Fitting a helical minibinder to the twitching motility protein PilT

The site on the twitching motility protein PilT, from the PVC group of bacteria, posed a mixed chemical problem. Its largely helical surface placed leucines and alanines beside arginines, so a binder had to cover nonpolar ground while accommodating positive charge. All structures and binding effects described here were predicted by computation, and none was measured.

The target sequence, possibly a single domain of the protein, was: MTAKRFFDTNVVIYAYDDSEPTKQAVARSLLLNAAATATGVISTQVLGEFFHATVVRRSLLTVANARTALRALSRLHVATIPPSLVERAVDLHERFQLRYWDALIIATAKHEGCDEVLSEDLNHGQNYDGVRVTNPFVIVSDASHTP

The starting binder, 76 residues long, was: DEEEEEDDRRARRLRRLVSEEDERYVERAQRRVEEARRRANTPEGRREYRKARRFLQFVIEFIALFNRLERERRRQ

Predicted structure:
């Protein structure tokens, strides 16, 4: 009944990236659906990376608008990250050769009972220890590719 | 013009669904929309105004969906 989807930071950033209007529309639709169905999960890692990327690195948002966005995002289920989750991330980093921060995304999603991580940066269709990665922006592109 | 007026009415209706807790953060976004409206005298200024308005609308809609869910849960 409550299939949960974890939102990696890059998907959340697209919701606020006016330079990518097609990806922005997709990301906003996914977030609104997650809100409507109470199925969206993020973590304190995602919130922190979101602020840094949108305000510090890319100047997509003012601090004031970023505070507003963070408040809204905090209405999703927000996982905190205890030391045991860091250890699971280290295990995934070793087993799957993921970058540590990506491994922490997967470990957190698994810990929170998510079947799926939405991400552009992780390998679409991969399964990492029972967590499937979906790139929501590649589905239209896949329709045009015949392997 | 008619589309803008419809958007404004929709935003006002949706804003009524925002809790008192969230009003401070929504006010920050609203002030940025008002600032952008004052500068909407050029094509660039109008584009910035539309972006600010769409940001506000998205955030309000997002929060309102959670507030609707909370009301439905309390009835059960």
């Amino acid at each position: 009944m409550t299939a949960k989807r974890f939102f990696d930071t890059n998907v959340v950033i697209y919701a606020y990236d006016d330079s990518e209007p097609t990806k922005q529309a997709v990301a906003r639709s996914l977030l609104l659906n997650a809100a409507a169905t109470a199925t969206g999960v993020i973590s304190t890692q995602v919130l922190g990376e979101f602020f840094h990327a949108t305000v510090v690195r890319r100047s997509l948002l003012t601090v004031a608008n970023a505070r507003t966005a963070l408040r809204a995002l905090s209405r999703l289920h927000v996982a905190t990250i205890p030391p045991s989750l860091v250890e699971r991330a280290v295990d995934l980093h070793e087993r799957f050769q993921l970058r540590y921060w990506d491994a922490l995304i997967i470990a957190t999603a698994k810990h929170e009972g998510c079947d799926e991580v939405l991400s552009e940066d992780l390998n679409h269709g991969q399964n990492y220890d029972g967590v499937r990665v979906t790139n929501p922006f590649v589905i239209v592109s896949d329709a045009s590719h015949t392997p | 013009d008619e589309e803008e007026e419809e958007d404004d009415r929709r935003a006002r209706r949706l804003r009524r669904l925002v809790s008192e807790e969230d009003e401070r953060y929504v006010e920050r976004a609203q002030r940025r929309v008002e600032e952008a409206r004052r500068r909407a005298n050029t094509p660039e200024g109008r584009r910035e105004y539309r972006k600010a308005r769409r940001f506000l609308q998205f955030v309000i809609e997002f929060i309102a969906l959670f507030n609707r869910l909370e009301r439905e849960r309390r009835r059960q």

The binder met the site with its second and third helices. Each trial made one replacement in the running best, which at first was the starting design.

The first trial changed phenylalanine 66 to tryptophan, in the third helix, and predicted affinity fell sharply. The phenylalanine had rested against the target's Ala35, Arg75 and Leu76, whereas the tryptophan variant had no reliable pose. The larger ring may not have fitted, though no contacts could confirm this. Phe66 stayed.

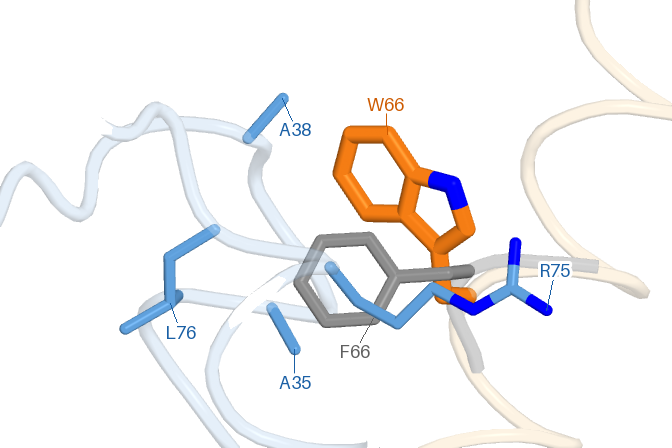
Phenylalanine 66 to tryptophan is shown with the old side chain in gray, the new one in orange, and target Ala35, Ala38, Arg75 and Leu76 in blue. Only one of the repeated predictions is pictured each time, with dashes for its possible hydrogen bonds; only those that persist from model to model count as bonds in the text.

Changing arginine 54 to tryptophan, in the same helix, was disfavored by the calculation. The arginine had only grazed the target's Arg28, and the tryptophan variant formed a backbone hydrogen bond with it. That gain did not explain the outcome, and the replacement was dropped.

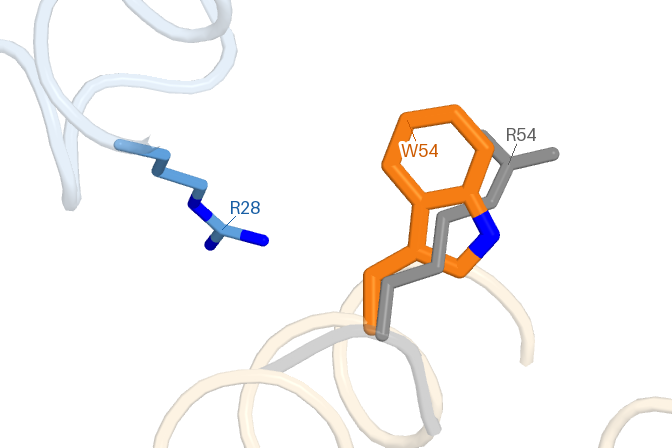
Arginine 54 to tryptophan is shown with target Arg28.

In the second helix, glutamate 21 to aspartate left predicted affinity about the same. The glutamate's salt bridge to the target's Arg71 disappeared, and the shorter aspartate found no lasting partner. The bridge therefore seemed dispensable, but the starting design remained the running best.

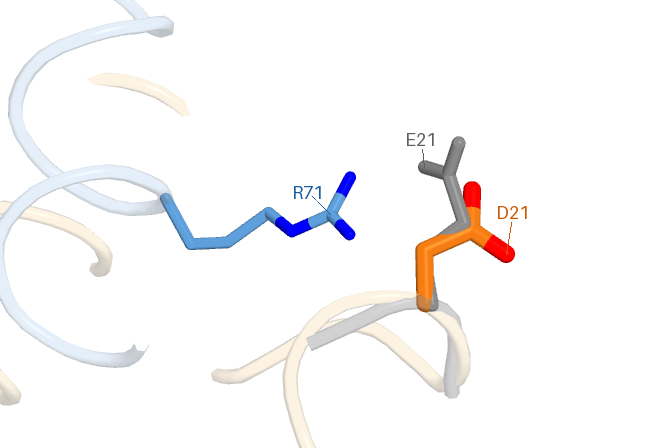
Glutamate 21 to aspartate is shown with target Arg71.

Leucine 65 to alanine, in the third helix, came out ahead in the prediction. The leucine had touched the target's Leu32, Ala35 and Ala36, while the alanine reached only Ala35. Elsewhere, the binder's Arg32 left target Thr62 to lie against Ala64 and hydrogen-bond to Asn65. A smaller side chain may have let the helices settle more comfortably on the target. This variant became the running best.

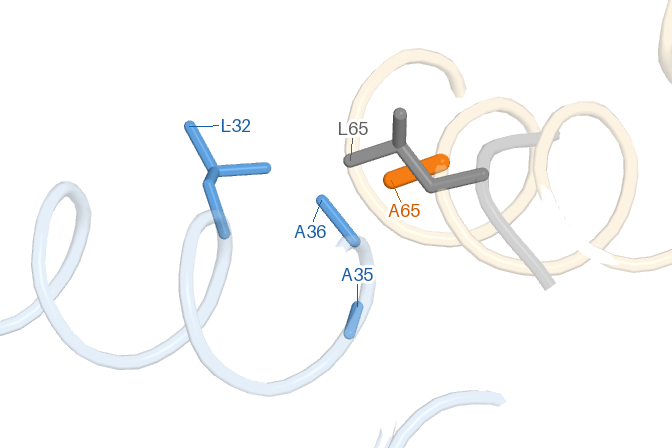
Leucine 65 to alanine is shown with target Leu32, Ala35 and Ala36.

With isoleucine 63 to methionine, also in the third helix, the modelled interface improved. In the running best, the isoleucine had made only glancing contact with the target's Ala72 and Arg75, but methionine packed against Arg71 and Ala72. Its longer, unbranched chain probably reached surface that isoleucine could not, outweighing some contacts lost by the binder's Arg54, Phe58 and Phe62. Met63 was carried forward with Ala65.

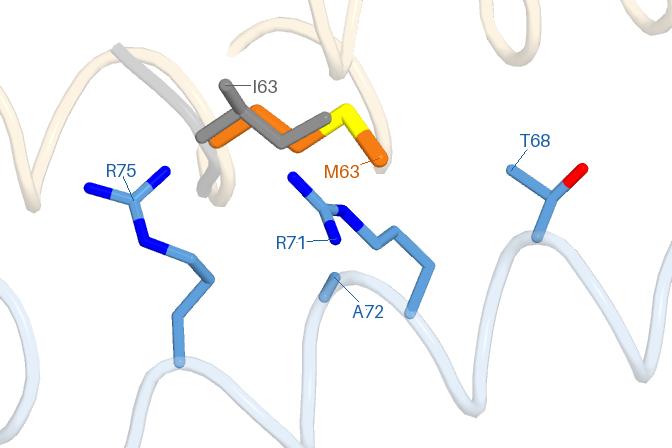
Isoleucine 63 to methionine is shown with target Thr68, Arg71, Ala72 and Arg75.

Further along that helix, leucine 69 to methionine made no appreciable difference to the prediction. A light touch on the target's Ala36 gave way to packing against Thr37. Such contact at the margin of the site was apparently worth little, and the leucine was retained.

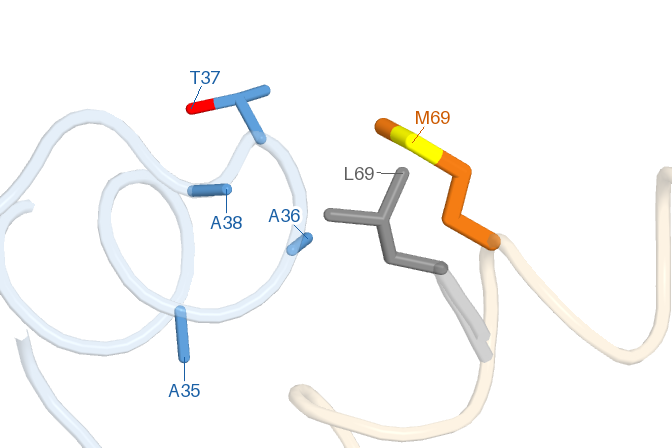
Leucine 69 to methionine is shown with target Ala35, Ala36, Thr37 and Ala38.

Phenylalanine 66 to tyrosine was expected to reduce affinity. The ring kept its contact with the target's Arg75 but lost Ala35 and Leu76, and the binder's neighboring Asn67 lost a hydrogen bond to Arg75. Contacts regained elsewhere did not compensate. Together with the tryptophan result, this suggested a nonpolar niche with little room for anything beyond a plain phenyl ring, which was kept.

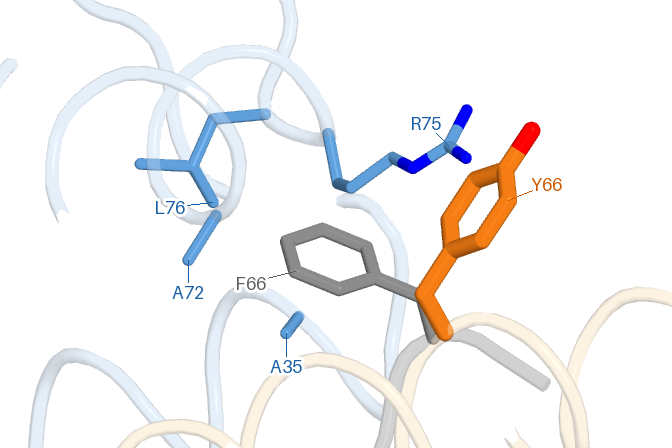
Phenylalanine 66 to tyrosine is shown with target Ala35, Ala72, Arg75 and Leu76.

For phenylalanine 55 to methionine, earlier in the third helix, the calculation was essentially indifferent. The ring had spanned the target's Tyr16, Leu61, Asn65 and Thr68, of which methionine held only Tyr16 and Asn65. Meanwhile the binder's Phe58 gained contact with target Leu31, and its Phe62 with target Leu76, perhaps offsetting the loss. The running best was unchanged.

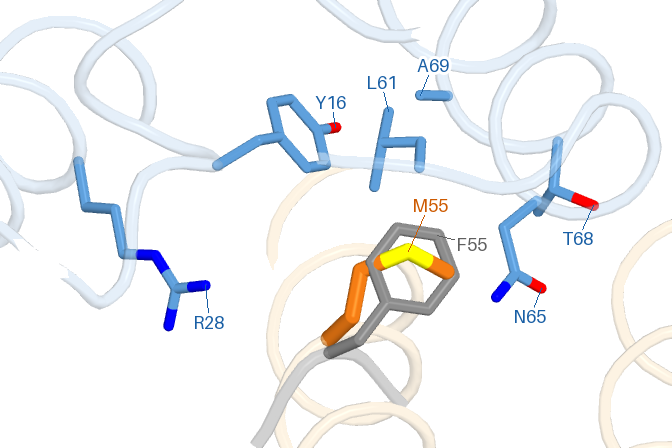
Phenylalanine 55 to methionine is shown with target Tyr16, Arg28, Leu61, Asn65, Thr68 and Ala69.

Predicted affinity held steady when a trial changed arginine 54 to lysine. By this stage the arginine formed a salt bridge with the target's Asp18, whereas lysine merely brushed Asp18, Gln24 and Arg28. Since lysine was tolerated and tryptophan had not been, a flexible, charged side chain may have mattered more than a particular bridge. Arg54 stayed.

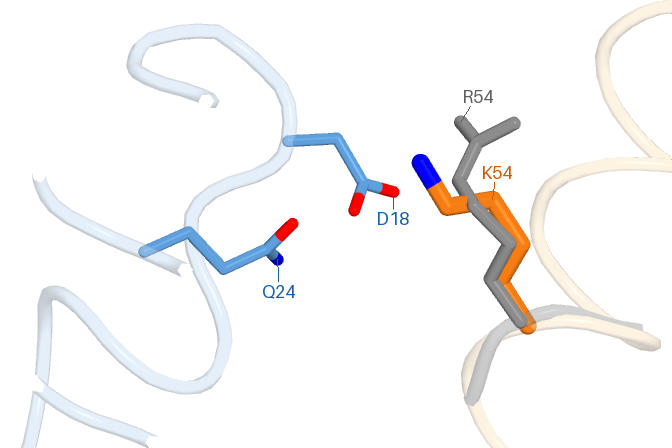
Arginine 54 to lysine is shown with target Asp18 and Gln24.

One helical turn earlier, lysine 51 to leucine came out about level in the prediction. The lysine had scarcely met the target's Asp18, and the leucine leaned against it. A hydrocarbon side chain has little to offer a carboxylate, which may be why the closer contact brought no benefit. It was not adopted.

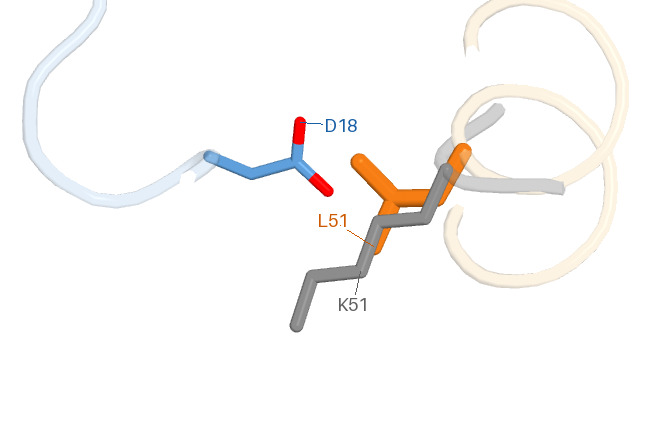
Lysine 51 to leucine is shown with target Asp18.

Tyrosine 25 to isoleucine, in the second helix, was favored by the calculation. The tyrosine had lain across the target's Arg67, Thr68 and Arg71, while isoleucine sat against Arg71 and Ala72. The binder's Asp22 gained packing against target Arg75, and the binder's Arg28 hydrogen-bonded to target Thr68, although it also approached the like charge of Arg67. Salt bridges from binder Glu21 and Asp22 to target Arg71 were lost. The compact side chain plausibly allowed a snugger seating that was worth more than those bridges. Ile25 joined the running best.

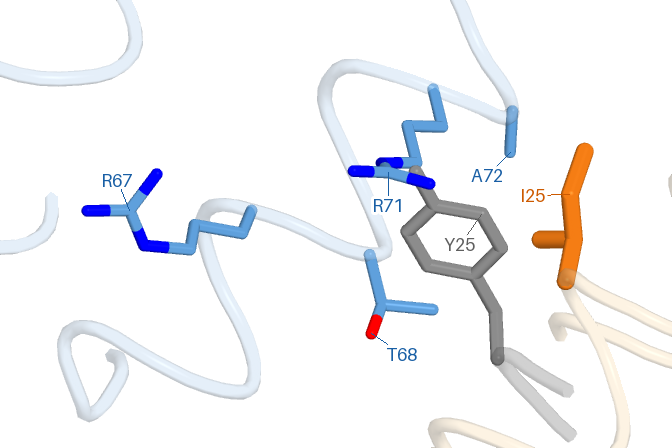
Tyrosine 25 to isoleucine is shown with target Arg67, Thr68, Arg71 and Ala72.

After phenylalanine 62 to methionine, in the middle of the third helix, the modelled interface deteriorated severely. The ring had bridged two target helices, touching Leu31, Leu32 and Ala35 on one side and Ala72, Leu73 and Leu76 on the other. Methionine kept only the first group, and the binder's Ile25 also slipped off target Ala72. A broad, rigid ring seemed necessary to fill this hydrophobic hollow, and Phe62 was retained.

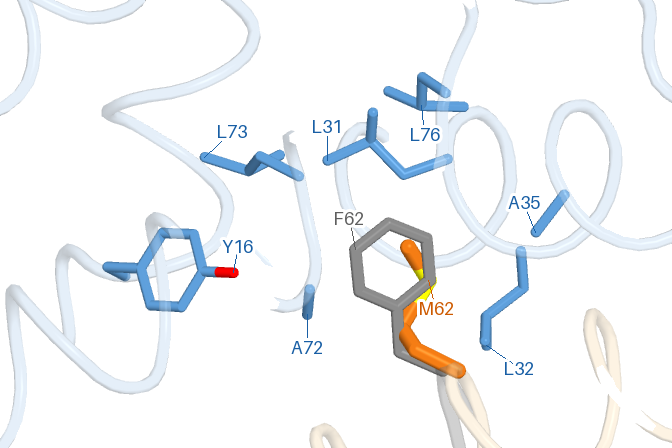
Phenylalanine 62 to methionine is shown with target Tyr16, Leu31, Leu32, Ala35, Ala72, Leu73 and Leu76.

Arginine 32 to glutamate, a charge reversal in the second helix, barely moved predicted affinity. Both side chains rested on the target's Ala64. The contact probably relied on the methylene groups they share rather than on either charge. The running best kept its arginine.

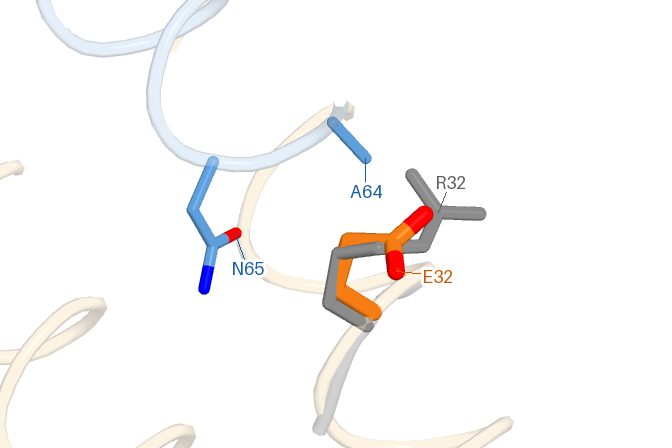
Arginine 32 to glutamate is shown with target Ala64 and Asn65.

The calculation neither favored nor disfavored lysine 51 to alanine. The faint contact with the target's Asp18 vanished, and nothing persistent took its place. With lysine, leucine and alanine all faring alike, this position appeared to contribute little, and it was left as it was.

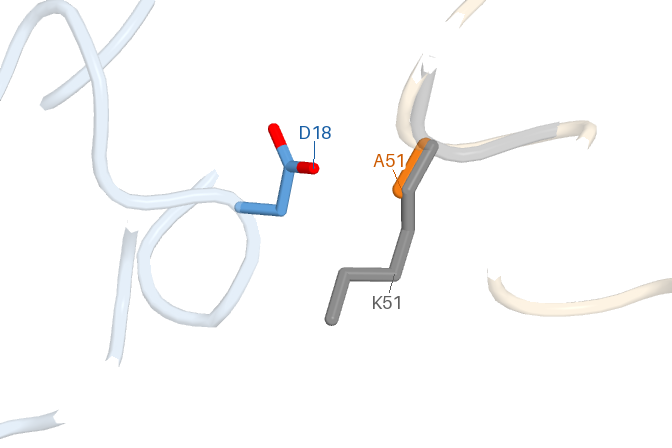
Lysine 51 to alanine is shown with target Asp18.

Aspartate 22 to lysine, in the second helix, came out behind in the prediction. The aspartate had both packed against the target's Arg75 and formed a salt bridge with it. Lysine made no stable contact, and the binder took up a different pose. Losing the bridge, perhaps compounded by repulsion from the target's arginines, was a likely cause. Asp22 stayed.

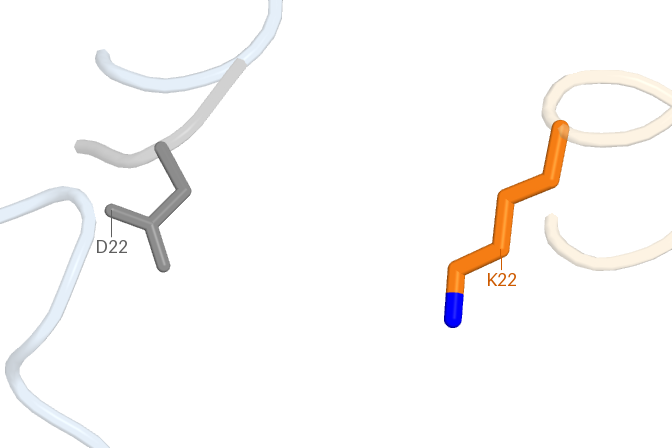
Aspartate 22 to lysine is shown with the old binder laid onto the new pose and no target residue close enough to be drawn.

When alanine 65 to leucine restored the original residue, predicted affinity fell steeply. The alanine now touched only the target's Leu32, and leucine again reached Ala35 and Ala36 as well. However, the binder's Ile25 moved from target Ala72 to Thr68, and its Asp22 lost its packing against target Arg75. As the earlier trial here had suggested, the extra bulk seemed to prop the binder out of its preferred seat. Ala65 was kept.

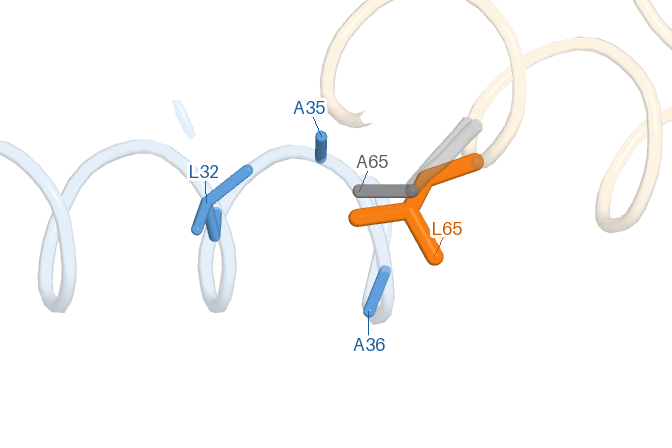
Alanine 65 to leucine is shown with target Leu32, Ala35 and Ala36.

Aspartate 22 to phenylalanine was expected to reduce affinity greatly. The salt bridge to the target's Arg75 was gone, the pose changed, and the ring only skimmed the target's Arg28. Because a neutral side chain displaced the binder just as a positive one had, loss of the carboxylate was a better common explanation than repulsion. The replacement was discarded.

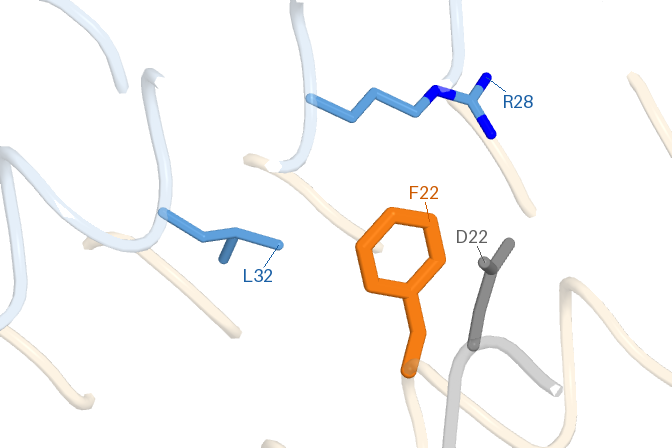
Aspartate 22 to phenylalanine is shown with target Arg28 and Leu32, the old binder being laid onto the new pose.

The best design overall combined leucine 65 to alanine, isoleucine 63 to methionine and tyrosine 25 to isoleucine. It came out far ahead of the start in the prediction, with a confidently modelled interface.

Its sequence was: DEEEEEDDRRARRLRRLVSEEDERIVERAQRRVEEARRRANTPEGRREYRKARRFLQFVIEFMAAFNRLERERRRQ

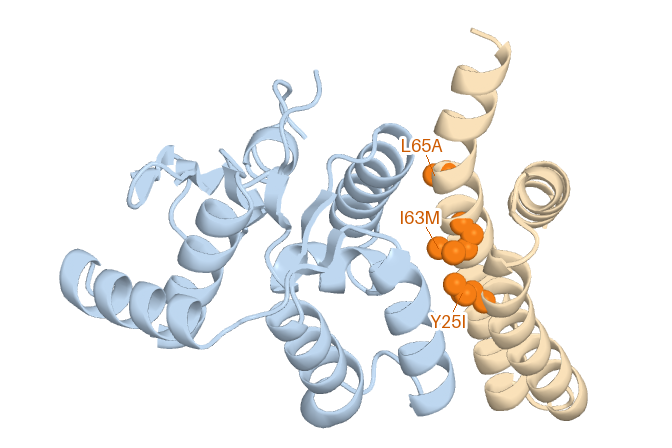
The whole final complex is shown with the target in pale blue, the binder in pale orange, and the side chains that differ from the start as orange spheres.

For this target, the predictions favored a hydrophobic face built on the binder's Phe62, between target Leu31, Leu32, Ala72 and Leu76, and its Phe66, against target Ala35, Arg75 and Leu76. Binder Phe55, Phe58 and Val59 extended that face, although position 55 tolerated methionine and the other two were not varied. Around this core, the calculation preferred a small residue at binder position 65, a flexible nonpolar chain at 63, a compact aliphatic one at 25, and aspartate at 22 to pair with target Arg75. Binder positions 21, 32, 51 and 69 were indifferent to the replacements tried. The predictions argued against losing the ring at 62, enlarging it at 66, adding bulk at 65, placing tryptophan at 54, or removing the negative charge at 22.